The target is a protein kinase domain-containing protein from Fusobacterium, possibly just one domain of it: MERKQLDSVLLREGKQFITYLITDEKGEKGILKLINPEYLKYDERYEKVKEQFQFEKQLLNLLKIEGIPKYIDGGENFLHLSYISGENLKKYVKMKELTLDEIENIICSIGEIVKKLHRYRVIHCDIKPENIIYDGEKISLIDFGSGAFQGEESIYIQGSKGFSAPEIYIKGMKRDIEDDTYSIAAVYQWLLNEKGYIDNIKDNEIFKIGLADKREKRFKSTDELIGAIKKIRRE

The starting binder is a nanobody, numbered sequentially along its chain: QVQLQESGGGLVQAGGSLRLSCAASGSLADVDISGWYRQAPGKQREFVAISRDEHGGYAGSVKGRFTISRDNAKNTVYLQMNSLEPEDTAVYYCNVEIGEVDYWGQGTQVTVSA

Predicted complex (target, then binder):
């Protein structure tokens, strides 16, 4: 398990995973993500968590996309990823003001990253404010462990209330593009609400489509969703 | 502007192996992403495998049995198919992506007899 001892700062401790900021001898920053040893000890779903972790490793090695972490190194129960500067969006909005233009730019940036994922036939499946890192200029998307290739089931059902498409919670359901467009629409709605714009915005048609219960009634691509948002803003 | 030519399909008994090849013709700069898809009669085209350099991803139904690879010097993508099952019977299509543009081959038939 041991790499050389480094300066480390705890960033997140969850039931399944622990995440540290690390700094090596040369001053280079990185992210160390570990399977939580206490979870390994007690949960019968341990093998699924290991599969999820190895799948994240596989995806990060496959993907060559700006705005996601890069795989540096890893093992059975750890991942060493490139450093992502900024704050998760959930915390960011509590500390900073955002204009409508900035909200649109944030959503467009998320859409561009997800569009590139979909070219690799990868569905993220867990787009939410906690998995979006923003430094005031650049957007990054993290946490690919819930992902799946298009047309495949997720290894582990792990939806996020308010952001995940309804079909994420259905056992046996195969992942598709509309699962991510739903989540992006949910983040857009959430941002507008957090910043007091929801009552003054003519975005109801966006959410009627983007958050539709039935997958076939949603936007078919991130470009469709983003295009609809931009059109409303110009009107 | 880019044409793809699959070869290596055919009839094989269950448990057998085939290797599909996909050669690009004409002038190519670089292939960013390559992949294999398949379509059985009456079904939609489905994902089989995708790769970038030495890294690949696979549909669950073929994982462990199929291997995608690439020879960059020859601009050829391969699909090694082992432990074939009748359910693998389909037309197999090669796909490459260059600069966000997808190119497709015409397909090669793979038939797996019981």
């Amino acid at each position: 398990m041991e790499r050389k001892q480094l300066d480390s700062v705890l960033l997140r401790e969850g039931k399944q995973f622990i995440t540290y900021l690390i700094t090596d001898e040369k001053g280079e920053k990185g992210i160390l993500k570990l399977i939580n040893p206490e979870y390994l000890k007690y949960d019968e779903r341990y093998e699924k968590v290991k599969e999820q972790f190895q799948f994240e490793k596989q995806l990060l090695n496959l993907l060559k996309i700006e705005g996601i972490p890069k795989y540096i190194d890893g093992g059975e129960n750890f991942l060493h990823l490139s450093y992502i500067s900024g704050e998760n969006l959930k915390k960011y909005v509590k500390m900073k003001e955002l204009t409508l233009d900035e909200i649109e730019n944030i959503i467009c940036s998320i859409g561009e990253i997800v569009k590139k994922l979909h070219r690799y036939r990868v569905i993220h499946c867990d787009i939410k404010p906690e998995n979006i890192i923003y430094d005031g200029e650049k957007i990054s998307l993290i946490d690919f462990g819930s992902g799946a290739f298009q047309g495949e089931e997720s290894i582990y059902i792990q939806g996020s209330k308010g952001f995940s498409a309804p079909e994420i919670y259905i056992k046996g359901m195969k992942r598709d593009i509309e699962d991510d467009t739903y989540s992006i629409a949910a983040v857009y709605q959430w941002l507008l609400n957090e910043k007091g714009y929801i009552d003054n915005i003519k975005d109801n048609e966006i959410f009627k489509i983007g958050l539709a219960d039935k997958r076939e009634k949603r936007f078919k691509s991130t470009d469709e969703l983003i295009g609809a948002i931009k059109k409303i803003r110009r009107e | 502007q880019v044409q793809l030519q699959e070869s290596g399909g055919g009839l094989v008994q269950a448990g057998g192996s085939l290797r599909l090849s996909c050669a690009a013709s004409g002038s190519l700069a670089d292939v960013d992403i390559s992949g294999w898809y398949r379509q059985a009669p009456g079904k939609q085209r489905e994902f089989v495998a995708i790769s970038r350099d030495e890294h690949g991803g696979y549909a669950g139904s073929v994982k462990g049995r199929f291997t995608i690879s690439r020879d960059n010097a020859k601009n050829t993508v391969y699909l090694q198919m082992n432990s074939l099952e009748p359910e693998d019977t389909a037309v197999y299509y090669c796909n490459v992506e260059i600069g966000e543009v997808d190119y497709w081959g015409q397909g090669t038939q793979v038939t797996v007899s019981a």

The site on the target combines helix residues, including Gln58, Asn61, Leu62, Arg119 and Tyr120, with loop residues such as Lys64, Arg121, Phe149 and Glu152. Nothing here comes from an assay: the structures and every effect on binding are a model's predictions. Each step changes the binder and is compared with the current lead, initially the starting design.

Problem: Gly57 in CDR2 only grazes the target's Gln58 and Phe149. What follows from changing Gly57 to Pro?

Solution: The variant ranks far lower, with no reliable binding pose predicted. Proline restricts the backbone, so this position may need glycine's flexibility or small size.

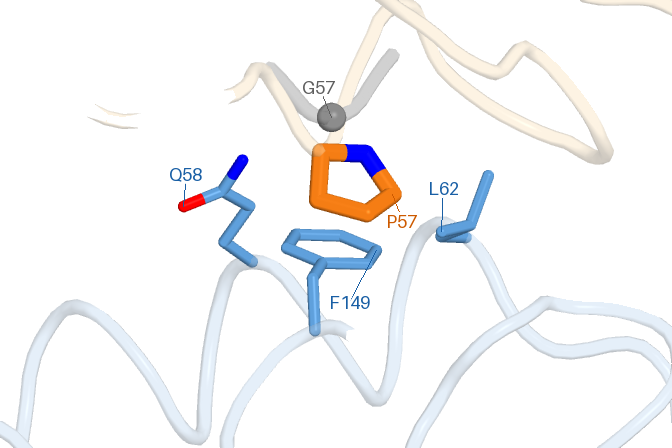
Gly57 to Pro overlaid on the lead's pose, with the old side chain gray, the new one orange and target Gln58, Leu62 and Phe149 blue. Only one of the repeated predictions is pictured each time, with dashes for its possible hydrogen bonds; the text follows the consensus of the predictions, so the two can differ.

Problem: Ile33 in CDR1 packs against target Tyr120, and Ile50 in CDR2 against Tyr120 and Phe149. Ser51 and Ala59 brush the target's Leu62 and Glu152, respectively. How do Ile33 to Val, Ile50 to Thr, Ser51 to Thr and Ala59 to Pro fare together?

Solution: They rank much lower, and the model cannot place the binder confidently. Shrinking both isoleucines may weaken packing on the aromatic rings, though no single change can be blamed.

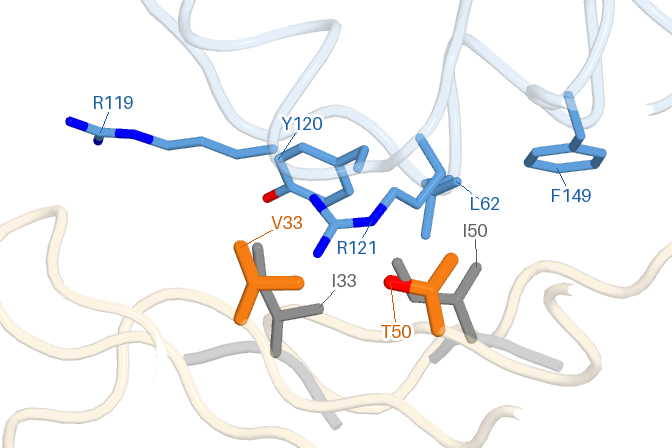
Ile50 to Thr and Ile33 to Val near target Tyr120 and Phe149.

Problem: With Ile50 resting on those two target rings, what does Ile50 to Phe do alone?

Solution: It ranks far lower and leaves the pose uncertain. Phenylalanine is also hydrophobic, so shape or bulk is the likely difficulty.

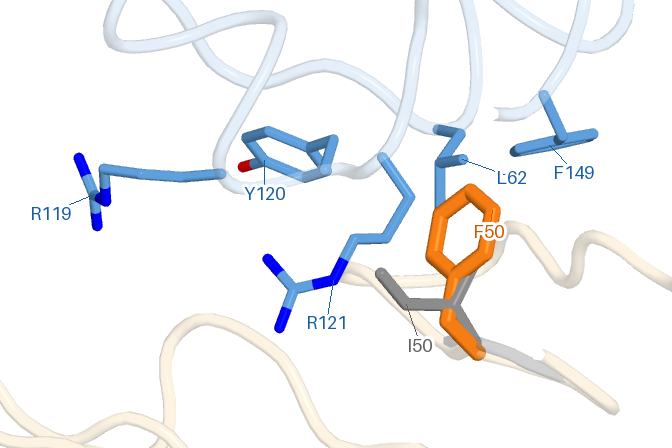
Ile50 to Phe overlaid on the lead's pose, beside target Tyr120 and Phe149.

Problem: What about Ile50 to Leu, at the same rings, with Gly57 to Glu, at the light contact with target Gln58 and Phe149?

Solution: The pair falls far below the current lead, without a dependable pose. Leucine branches differently from isoleucine and glutamate adds bulk and charge, so either could be responsible.

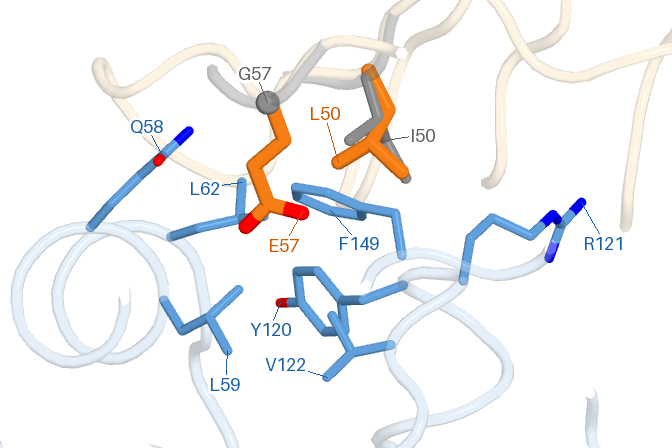
Ile50 to Leu and Gly57 to Glu overlaid on the lead's pose, near target Gln58, Tyr120 and Phe149.

Problem: In CDR2, Arg52 hydrogen-bonds to the backbone of target Asn61 and Leu62 and packs against Leu62, Lys64 and Tyr120. Gly56 makes a backbone hydrogen bond to target Gln58, and Tyr58 skims Gln58 and Phe149. Glu100 in CDR3 forms a salt bridge with target Arg119. Where do Arg52 to Thr, Gly56 to Trp, Tyr58 to Gln and Glu100 to Asp leave the design?

Solution: It ranks much lower, and no convincing pose emerges. Threonine probably cannot reach arginine's partners, but the other changes may also contribute.

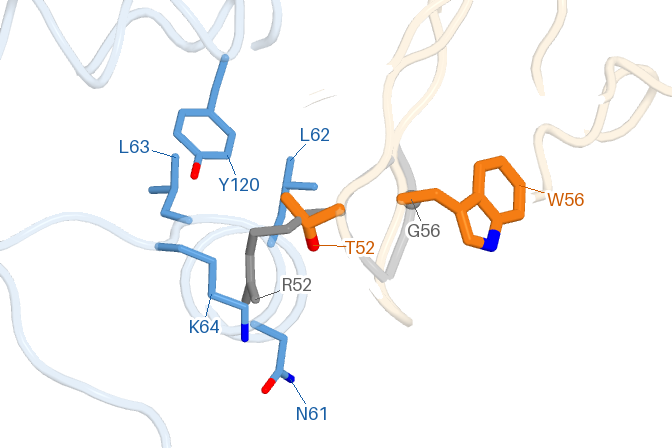
Arg52 to Thr and Gly56 to Trp near target Asn61, Leu62, Lys64 and Tyr120.

Problem: His55 in CDR2 packs against target Asn61, and Glu97 in CDR3 forms a salt bridge with Arg119. Ser51 and Gly57 make only their light contacts. What comes of Ser51 to Asn, His55 to Tyr, Gly57 to Lys and Glu97 to Tyr?

Solution: This set ranks far lower, with the binder's placement unresolved. Losing the acid and replacing the glycine are both plausible causes.

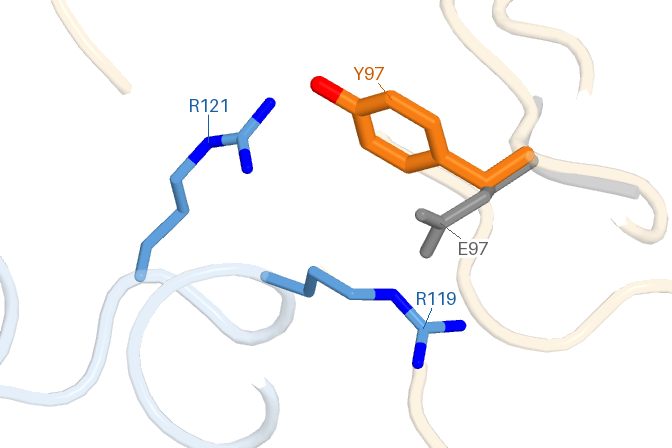
Glu97 to Tyr overlaid on the lead's pose, beside target Arg119 and Arg121.

Problem: Ile33 lies against target Tyr120, and His55 against Asn61. What is the effect of Ile33 to Leu with His55 to Lys?

Solution: The design ranks higher and becomes the current lead. Leu33 keeps the Tyr120 contact, while Lys55 both packs against Asn61 and hydrogen-bonds to it. Gly56 loses its bond to target Gln58. Lysine's reach may help, although the credit belongs to the pair.

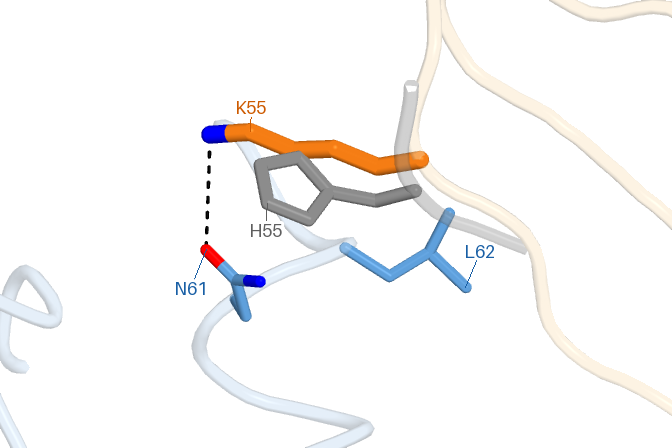
His55 to Lys beside target Asn61 and Leu62.

Problem: Gly56 now only brushes target Gln58. How does Gly56 to Ala compare?

Solution: It ranks higher and is carried forward. Ala56 lightly touches the target's Gln58 and Leu62. The binder's Lys55 gains a bond to the Asn61 backbone, and its Phe47 packs against target Arg121, while its Asp102 loses a salt bridge to Arg121. The methyl group may steady the loop.

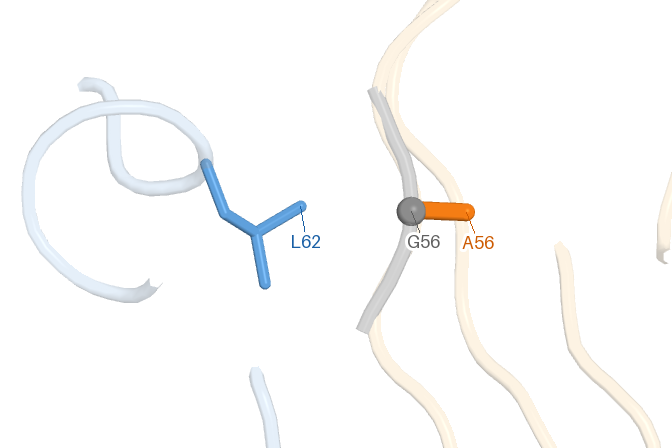
Gly56 to Ala beside target Leu62.

Problem: Leu33 contacts target Tyr120, Arg52 holds the Asn61 and Leu62 backbone, Ala59 grazes Glu152, and Glu97 pairs with Arg119. What happens with Leu33 to Ile, Arg52 to Gly, Ala59 to Ile and Glu97 to Tyr?

Solution: The result ranks lower. Ile33 and Tyr97 pack against target Arg119, and Ile59 against Glu152. However, the hydrogen bonds from positions 52 and 55 disappear, as does the salt bridge from 97. The added packing apparently cannot replace those polar links.

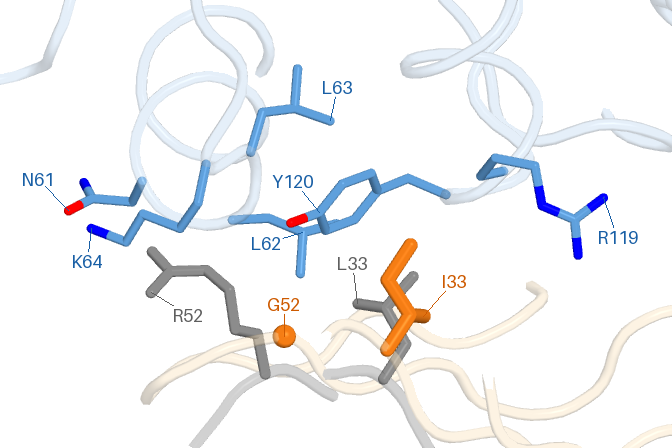
Arg52 to Gly and Leu33 to Ile near target Asn61, Leu62, Arg119 and Tyr120.

Problem: Glu100 packs against target Arg119 and forms a salt bridge with it. Where does Glu100 to Phe rank?

Solution: It ranks lower than the current lead. Phe100 lies against the target's Lys115 and Arg119. The binder's Asp32 and Asp102 gain salt bridges to Arg119 and Arg121, respectively, while Phe47 leaves Arg121. These mixed shifts do not clearly explain the drop.

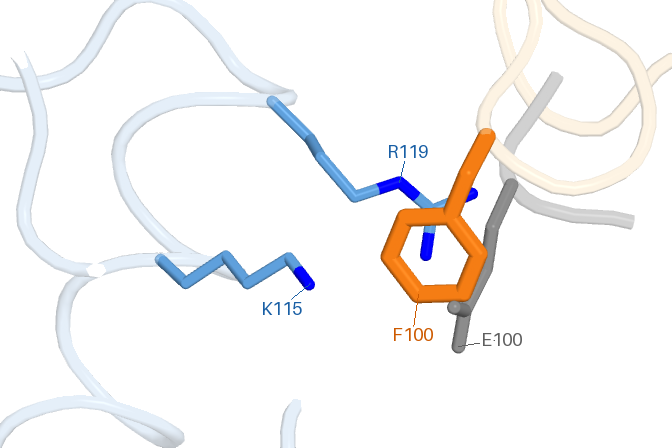
Glu100 to Phe beside target Lys115 and Arg119.

Problem: Leu33 rests on target Tyr120, while Gly57, Tyr58 and Ala59 lightly touch the surface around Phe149 and Glu152. How do Leu33 to Lys, Gly57 to Phe, Tyr58 to Lys and Ala59 to Pro perform?

Solution: They rank far lower, and the model settles on no trustworthy pose. A charge at a hydrophobic contact could hurt, as could rebuilding three consecutive CDR2 residues.

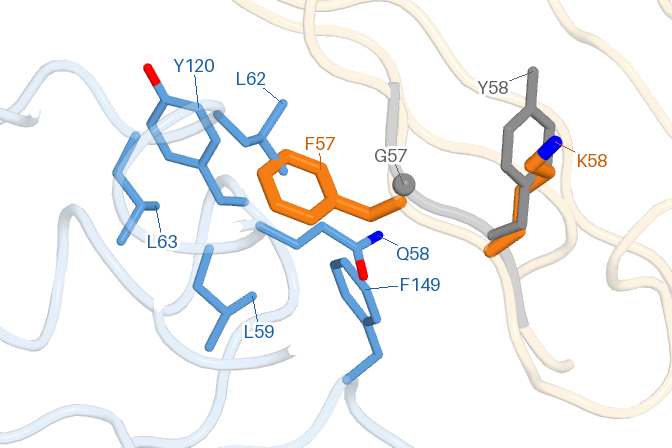
Gly57 to Phe and Tyr58 to Lys overlaid on the lead's pose, near target Gln58, Leu62 and Phe149.

Problem: Ser34 in CDR1 has no consistent target contact. In CDR3, Glu97 and Glu100 pair with target Arg119, and Asp102 grazes Arg121. What results from Ser34 to Thr, Glu97 to Asp, Glu100 to Phe and Asp102 to Gln?

Solution: The combination ranks higher and becomes the current lead. Asp97 keeps the Arg119 salt bridge, and the binder's Asp32 adds another. Phe100 packs against target Lys115, Lys116 and Arg119, and Gln102 hydrogen-bonds to Arg121. Thr34 makes no lasting contact, and Lys55 loses its bond to the Asn61 backbone. Since Phe100 alone ranks lower, the accompanying changes matter, perhaps by helping its ring settle along the hydrocarbon stems of the basic residues.

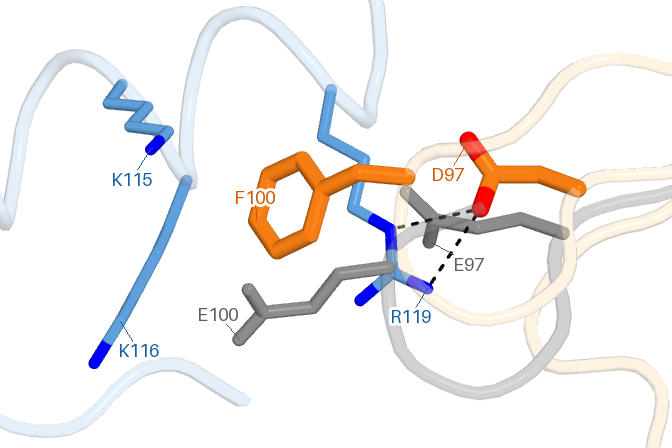
Glu100 to Phe and Glu97 to Asp near target Lys115, Lys116 and Arg119.

Problem: Gly57 skims target Gln58, Leu62 and Phe149, and Asp97 pairs with Arg119. What do Gly57 to Asp and Asp97 to Leu bring?

Solution: The design ranks much lower and lacks a credible pose. Leucine cannot form the salt bridge, and replacing the glycine may distort CDR2, but the two effects cannot be separated.

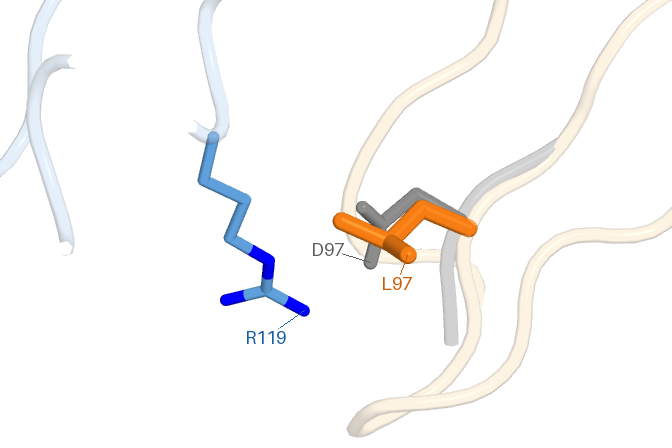
Asp97 to Leu overlaid on the lead's pose, beside target Arg119.

Problem: Leu33 now packs against target Arg119 and Tyr120. How does Leu33 to Tyr fare?

Solution: It ranks far lower. Tyr33 keeps Tyr120 and hydrogen-bonds to the backbone of target Lys64, but no longer packs against Arg119. The rigid ring may fit less well than an aliphatic side chain, despite the added bond.

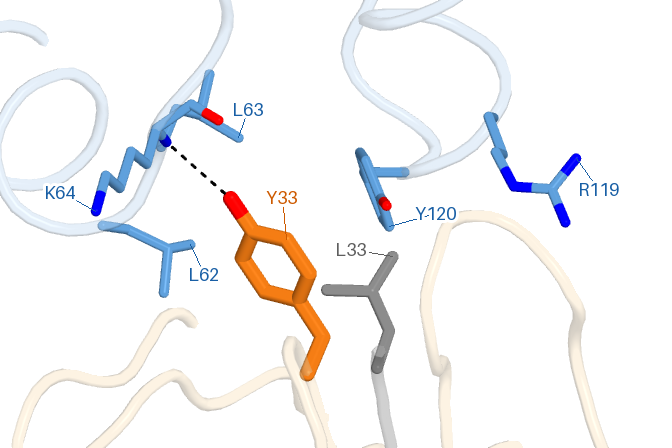
Leu33 to Tyr near target Lys64, Arg119 and Tyr120.

The best design overall carries Ile33 to Leu, Ser34 to Thr, His55 to Lys, Gly56 to Ala, Glu97 to Asp, Glu100 to Phe and Asp102 to Gln. It ranks far higher than the start, with moderate confidence in its predicted interface.

Its sequence is: QVQLQESGGGLVQAGGSLRLSCAASGSLADVDLTGWYRQAPGKQREFVAISRDEKAGYAGSVKGRFTISRDNAKNTVYLQMNSLEPEDTAVYYCNVDIGFVQYWGQGTQVTVSA

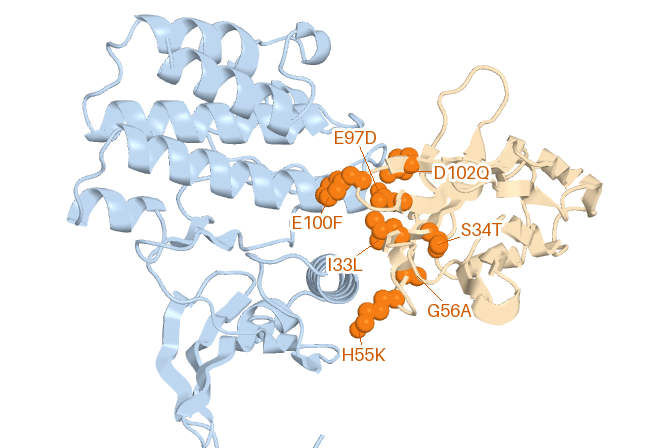
The final complex, with the target pale blue, the binder pale orange and side chains that differ from the start as orange spheres.

The predictions favor aliphatic side chains against the target's Tyr120, here Leu33 and Ile50. Long polar residues, Arg52 and Lys55, supply hydrogen bonds around target Asn61 and Leu62, with a small alanine at binder position 56. Target Arg119 suits acids at binder positions 32 and 97, while Phe100 is favored only with its accompanying changes. Tyr37 and Gln102 hydrogen-bond to target Arg121. From the framework, Phe47 covers target Phe149, Gly60 bonds to Glu152, and Lys63 to Gln58.

The predictions argue against aromatic rings at binder positions 33 and 50 and against proline at 57. Every variant that replaces Gly57, Ile50 or Arg52, or removes the acid at 97, ranks lower. Most carry several changes, so the individual causes remain uncertain, but these features are the safest to keep.